# Nanobody variants against Enquatrovirus gene product 8

The target is gene product 8 from Enquatrovirus: MEQLNYGYKIKRNQVRGSWLFLVYGKPIYELHRGEKSKTYYVTHIATGKTPACAGLLRDAIMKACMLEGLL

The starting nanobody, numbered sequentially along its chain, is: QVQLVESGGGLVQAGGSLRLSCAASGFTASTNPMGWYRQAPGKQRELVAAILSDGSTEYADFVEGRFTISRGNAKNTVYLQMNSLSVEDTAVYYCATVVFRGYNVLIIRWGQGTQVTVSS

Structure prediction before any mutation:
Amino acid sequence: MEQLNYGYKIKRNQVRGSWLFLVYGKPIYELHRGEKSKTYYVTHIATGKTPACAGLLRDAIMKACMLEGLL
Amino acid sequence: QVQLVESGGGLVQAGGSLRLSCAASGFTASTNPMGWYRQAPGKQRELVAAILSDGSTEYADFVEGRFTISRGNAKNTVYLQMNSLSVEDTAVYYCATVVFRGYNVLIIRWGQGTQVTVSS
């Protein structure tokens, strides 16, 4: 049984009201909830593109992990 | 204790179909993310399909509409319907589940796998 992904961390961005998804200490995505849509967007910090979204924060985190090959 | 049991693999002719099943037990959240991975000899294990807690699905690019992941009525069972199979799909297919510990720890659990062999 293979285990375990702790190569990422989630950090609250109090100023923006969002979450940072970091891979080995480097922020890669900002996870933010749209006010009207109530959807969590996974936005790539360096490019501003949003390759994924999800209805739940946990699912957005999962999609960020998938994008980074951590799964 | 979490247990995953895969079934439905076998030998099939190219162009054929198979339906894989995964029965999960030992966890209390019936909507945990679940998925299918595969590993061919000499290759790295790779994601095939996932179904998330909110019911959304993700597929690897190579699937390209040929496979469909779904949950059973009981939510502790997932299926992978595989159509238009080719020799390149030959691999051991593993069911997996993901367990969160807060937001910072992600644990992947695997079953024993089921062999899919596609003959030309």

All structures and changes in binding described here are computed predictions, and none has been checked by experiment.

## CDR2 and the target helix

The first candidate is Leu52Phe+Glu58Arg, both in the binder's CDR2. The starting design cannot be placed reliably on the target, so the old residues have no contacts to report. The candidate ranks far higher and becomes the running best.

Phe52 lies against target Asp59, Met62, Lys63 and Met66, while binder Arg58 sits near the similarly charged target Lys63. An aromatic ring plausibly suits this methionine-bearing helix face, but the gain cannot be assigned to either mutation alone.

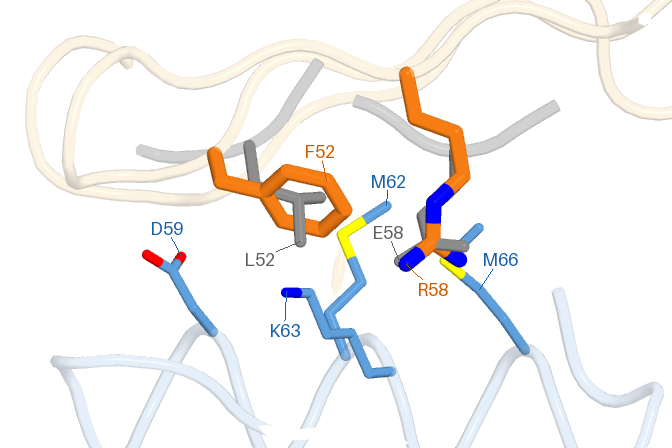
Leu52Phe+Glu58Arg beside target Asp59, Met62, Lys63 and Met66, with old side chains gray, new ones orange and target residues blue. Throughout, dashed lines are the polar contacts of just the one model drawn; the text counts only contacts that most of the models share.

## CDR3 and the target's N-terminal segment

Val105Ala shortens a CDR3 side chain that rests on target Lys9. This candidate is expected to be a weaker binder than the running best. Ala105 only grazes target Ile10, and binder Val98 trades target Cys65 and Leu71 for Met62. Valine may help hold the loop in an extended shape along the target strand.

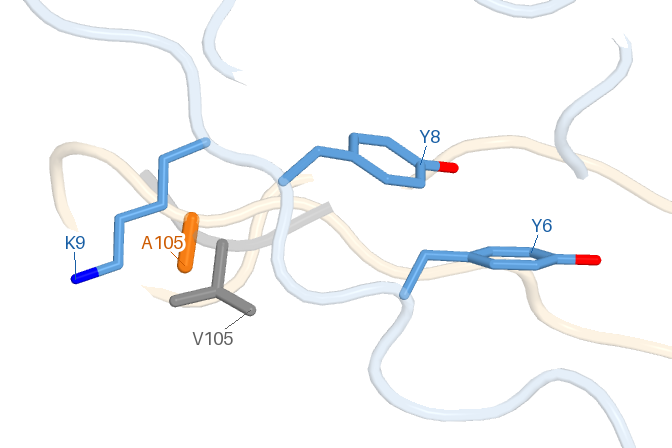
Val105Ala with target Tyr6, Tyr8 and Lys9.

Ile107Tyr replaces a residue in faint contact with target Asn5. It scores below the running best. The tyrosine merely brushes target Leu4, while binder Val98 leaves target Leu71 and binder Arg101 loses its hydrogen bond to target Tyr6. The larger ring seems to disturb the loop without finding a useful surface of its own.

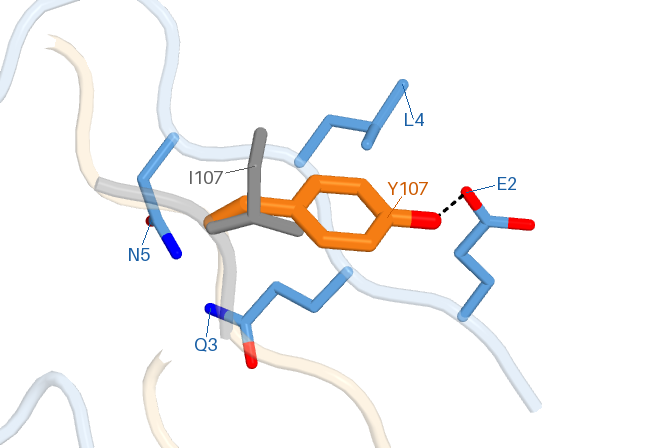
Ile107Tyr with target Glu2, Gln3, Leu4 and Asn5.

## The helix face around target Asp59

Phe52Trp+Ser53Arg changes both the ring covering target Asp59, Met62, Lys63 and Met66 and the serine that hydrogen-bonds to Asp59 through backbone and side chain. By the model, the candidate is far less likely to bind.

The pose shifts, and Trp52 no longer reaches Asp59. Arg53 forms a salt bridge with that aspartate, but lacks the serine's hydrogen bonds and approaches the positive target Arg58. Crowding and charge repulsion may both contribute, though the paired mutations cannot be separated.

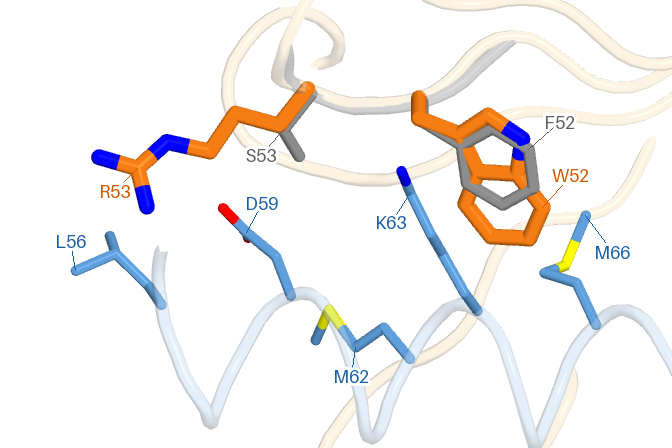
Phe52Trp+Ser53Arg with target Leu56, Asp59, Met62, Lys63 and Met66, the old binder overlaid on the new pose.

Phe52Ile exchanges the same helix-covering ring for a branched aliphatic side chain. It ranks lower than the running best. In a shifted pose, Ile52 keeps target Asp59, Lys63 and Met66 but misses Met62. Binder Asp54 gains a salt bridge to target Lys63, while binder Ser53 loses its backbone hydrogen bond to Asp59. Isoleucine may lack the reach or shape to seat CDR2 as before.

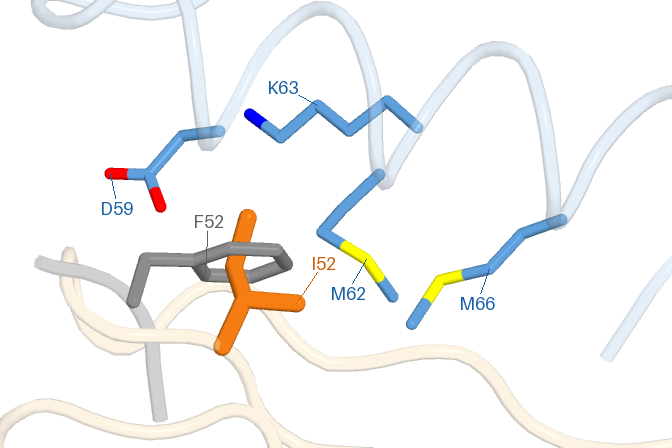
Phe52Ile with target Asp59, Met62, Lys63 and Met66.

## CDR3 and the target's chain ends

Arg101Lys keeps the positive charge of a residue that hydrogen-bonds to target Tyr6. The candidate ranks about level with the running best, which stays in place. Lys101 gives up that bond and only skims target Glu2, suggesting that the bond contributes little.

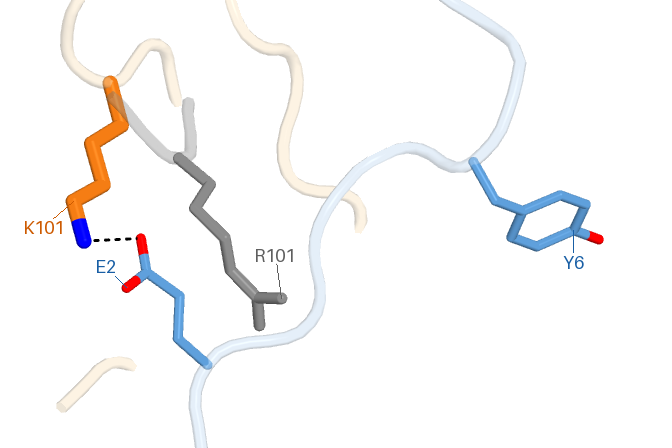
Arg101Lys with target Glu2 and Tyr6.

Ile108Leu moves the branch point of a side chain nestled against target Leu70 and Leu71. The prediction is a weaker binder. Leu108 retains only Leu71, and binder Asp54 loses its backbone hydrogen bond to target Asp59. Since both isomers are hydrophobic, shape probably matters at this leucine patch.

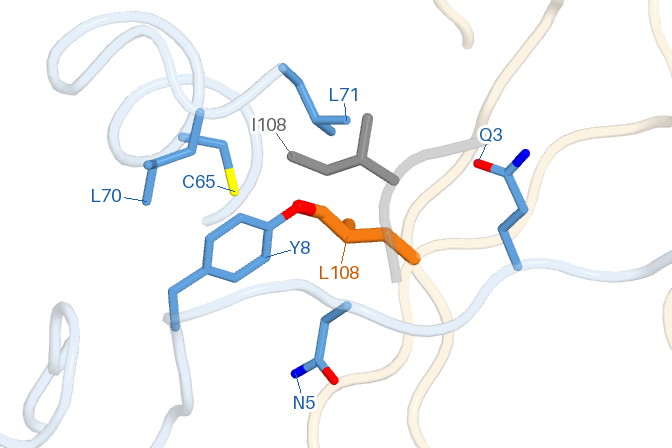
Ile108Leu with target Gln3, Asn5, Tyr8, Cys65, Leu70 and Leu71.

## Contacts across the helix and strands

Asp54Asn neutralizes a CDR2 residue whose backbone hydrogen-bonds to target Asp59, even though both side chains are negative. The candidate scores below the running best. Asn54 loses the bond and keeps only a marginal contact with Asp59. Any relief of repulsion apparently fails to make up for the altered backbone contact.

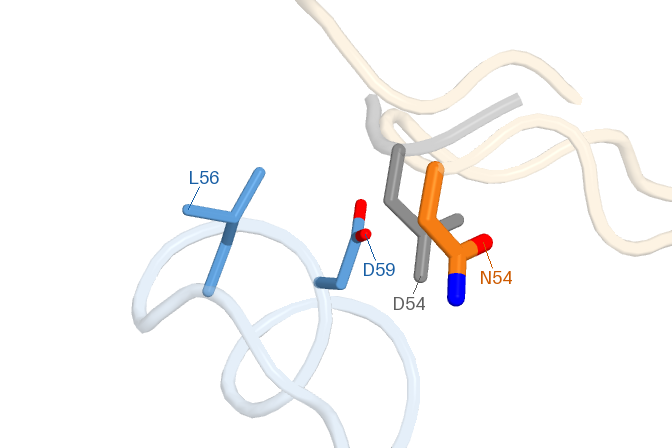
Asp54Asn with target Leu56 and Asp59.

Leu106Trp enlarges a CDR3 residue that pairs backbone to backbone with target Tyr8 and sits among Tyr8, Ile10, Phe21 and Ile61. Its rank is essentially unchanged, and leucine is retained.

The pose moves so that Trp106 pairs with the backbone of target Ile10 and contacts Ile10, Trp19, Leu57, Arg58 and Ile61. Binder Asn104 now pairs with target Arg12. The loop appears to accommodate the ring by sliding along the strand into a comparable arrangement.

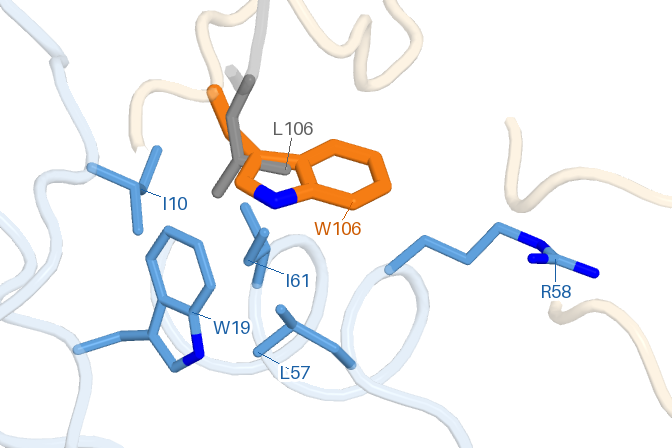
Leu106Trp with target Ile10, Trp19, Leu57, Arg58 and Ile61, the old binder overlaid on the new pose.

Arg58Trp+Ile107Leu replaces the binder arginine near target Lys63 and the isoleucine that grazes target Asn5. The pair scores about even with the running best and is not carried forward. Trp58 meets target Met66 and Leu107 meets target Leu4, but binder Tyr37 leaves target Leu71 and binder Asp54 loses its bond to target Asp59. These gains and losses may cancel.

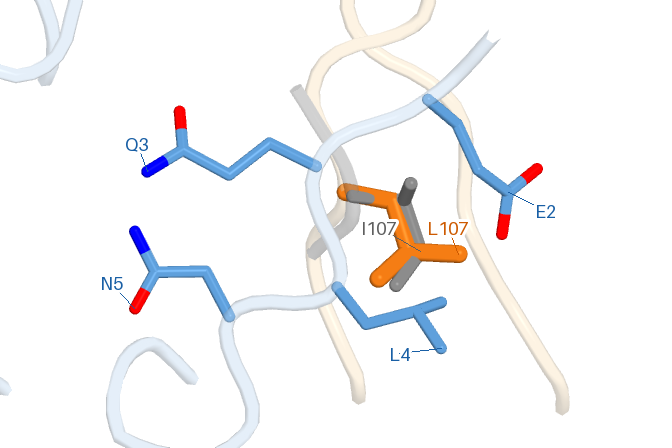
Ile107Leu with target Glu2, Gln3, Leu4 and Asn5.

## CDR1 and the target's C-terminal region

Gly35Lys puts a long, charged side chain where the binder's glycine just reaches target Met62. This candidate ranks far lower. The model finds no dependable placement for it, so no new contacts can be described. A likely explanation is that there is little room between this position and the target.

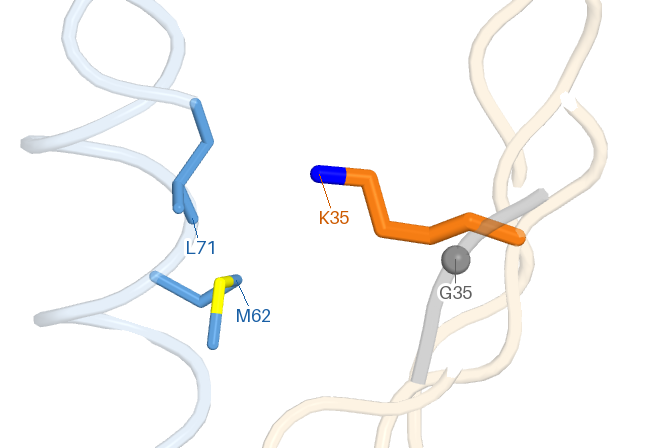
Gly35Lys with target Met62 and Leu71.

Thr31Asp+Ile108Thr alters a CDR1 residue lightly touching target Arg58 and the CDR3 isoleucine against target Leu70 and Leu71. The model finds the candidate less likely to bind.

The Asp31 backbone hydrogen-bonds to target Arg58. Thr108 keeps both leucines and adds hydrogen bonds to target Asn5 and the Gln3 backbone. These added contacts do not explain the decline. Burying a polar group beside leucines could be costly, but neither mutation is tested alone.

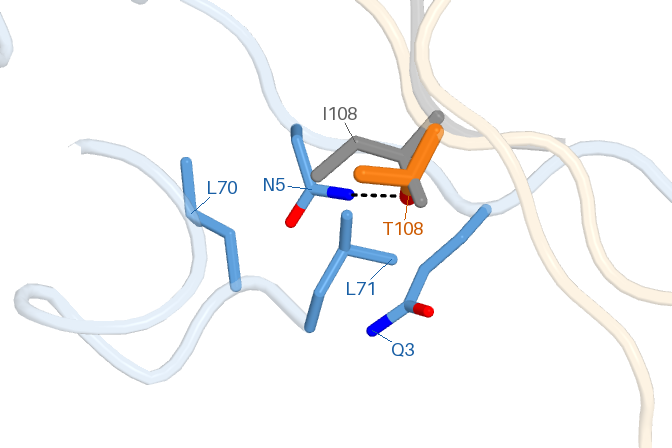
Ile108Thr with target Gln3, Asn5, Leu70 and Leu71.

## CDR3 around target Ile10

Asn104Thr changes a residue whose backbone pairs with that of target Ile10. The candidate is expected to be a stronger binder and becomes the running best.

Thr104 has only glancing contact with target Lys9 and Ile10. Elsewhere, binder Val98 gains target Met62 and binder Tyr103 gains target Trp19, while the hydrogen bonds from binder Arg101 and Trp110 disappear. Threonine's preference for extended backbones may help the loop settle, but its own contacts do not account for the gain.

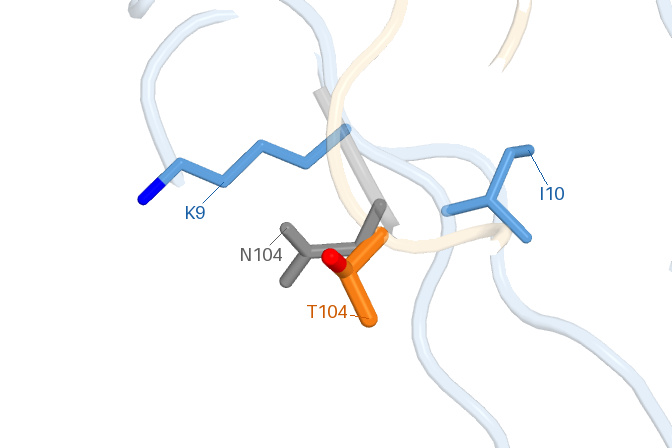
Asn104Thr with target Lys9 and Ile10.

Val98Pro+Leu106Trp replaces the valine touching target Met62, Cys65 and Leu71 and the leucine touching target Tyr8, Lys9, Ile10 and Phe21. It ranks lower than the running best.

The pose shifts, Trp106 again pairs with target Ile10, and Pro98 contacts target Ile61 and Met62, leaving Cys65 and Leu71. Leu106Trp alone makes little difference, so the rigid proline is the likelier cause, although that comparison comes from a design without Thr104.

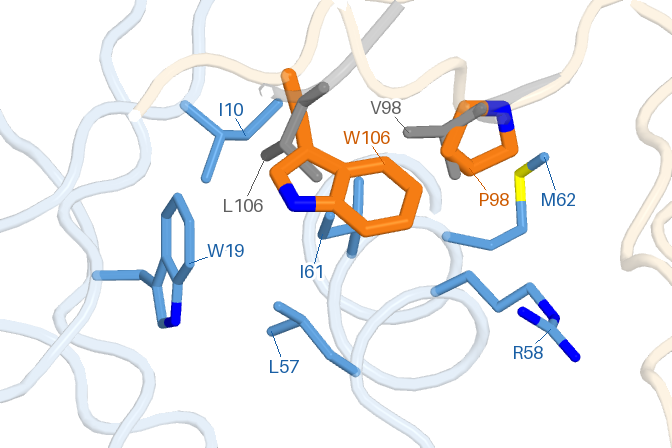
Val98Pro+Leu106Trp with target Ile10, Trp19, Leu57, Arg58, Ile61 and Met62, the old binder overlaid on the new pose.

Phe100Leu swaps out a ring that leans on target Ile61. The candidate scores above the running best and takes its place. Leu100 contacts target Ile10 instead, binder Thr104 gains backbone pairing with Ile10, and binder Ile108 reaches target Tyr8, though binder Tyr103 leaves target Trp19. The smaller hydrophobic side chain may let CDR3 lie closer along the strand.

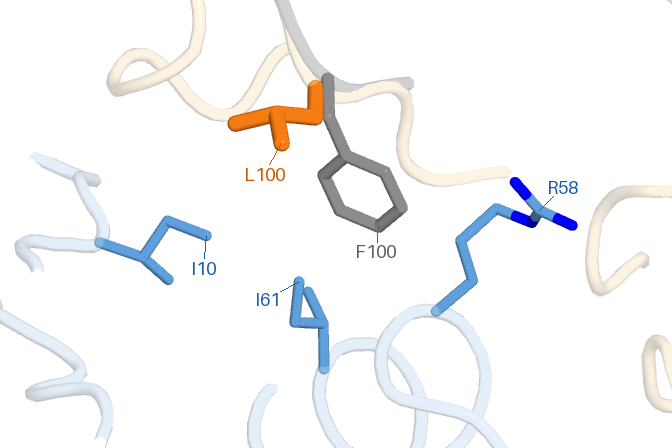
Phe100Leu with target Ile10, Arg58 and Ile61.

## The surface around target Met62

Phe52Met substitutes a flexible chain for the ring spanning target Asp59, Met62, Lys63 and Met66. By the model it is about as likely to bind, and phenylalanine stays. Met52 touches only Asp59 and Met62. Aromaticity thus seems dispensable, and reaching both of these residues, which neither Ile52 nor Trp52 does, may matter more.

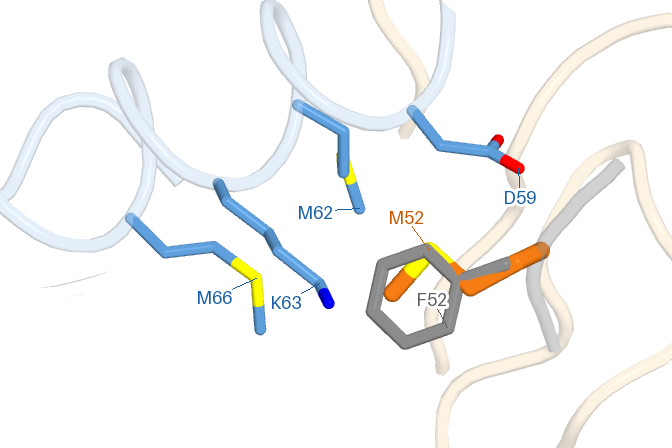
Phe52Met with target Asp59, Met62, Lys63 and Met66.

Gly35Phe adds a hydrophobic ring at the glycine bordering target Met62. The candidate is expected to be a much weaker binder. Phe35 reaches target Leu71, but the pose shifts and binder Ser53 and Asp54 lose their backbone hydrogen bonds to target Asp59. Taken with Gly35Lys, this points to bulk as the problem, whether charged or nonpolar.

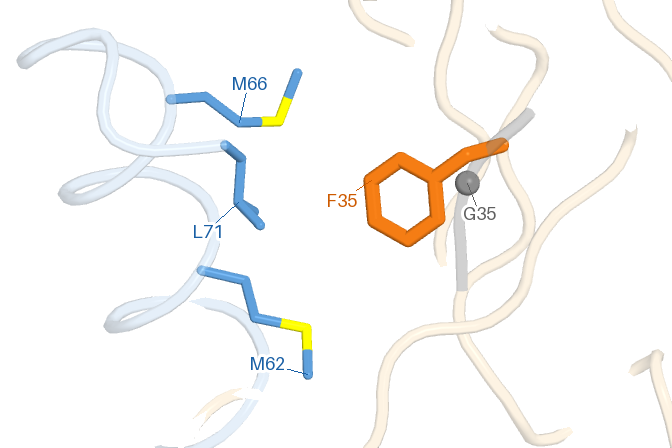
Gly35Phe with target Met62, Met66 and Leu71.

## The whole interface

The best design overall carries Leu52Phe+Glu58Arg+Phe100Leu+Asn104Thr. It ranks far higher than the start, and its interface is predicted with confidence.

Its sequence is: QVQLVESGGGLVQAGGSLRLSCAASGFTASTNPMGWYRQAPGKQRELVAAIFSDGSTRYADFVEGRFTISRGNAKNTVYLQMNSLSVEDTAVYYCATVVLRGYTVLIIRWGQGTQVTVSS

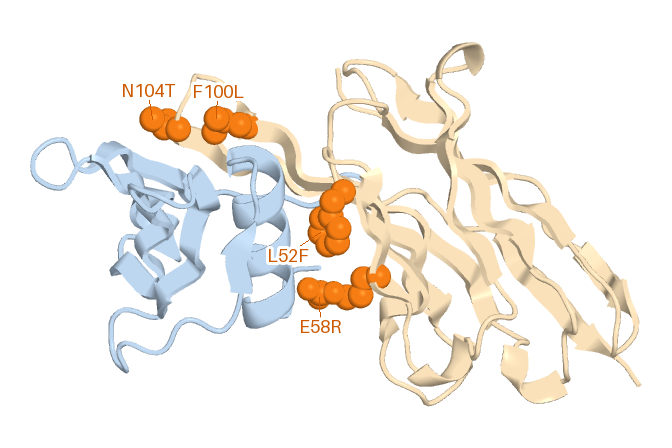
The final complex, with the target pale blue, the binder pale orange and side chains that differ from the start as orange spheres.

On the target helix, the predictions favor phenylalanine or methionine at binder position 52, reaching target Asp59 and Met62, with binder Ser53 and Asp54 hydrogen-bonding to Asp59. Binder Pro33, Leu47 and Val98 add nonpolar cover along the helix, and binder Tyr37 and Trp110 meet target Leu71.

Along the target strand, they favor an extended CDR3 with leucine at 100, threonine at 104, valine at 105 and a sizeable hydrophobic residue at 106, pairing with the target's backbone. Isoleucine at 108 suits target Leu70 and Leu71. Binder positions 58 and 101 appear more tolerant.

The predictions argue against bulk at binder position 35, isoleucine at 52, tyrosine at 107, enlarging 52 and 53 together, and probably proline at 98. Throughout, a close hydrophobic fit that preserves backbone contacts appears to count for more than an added salt bridge or the removal of a like-charge pair.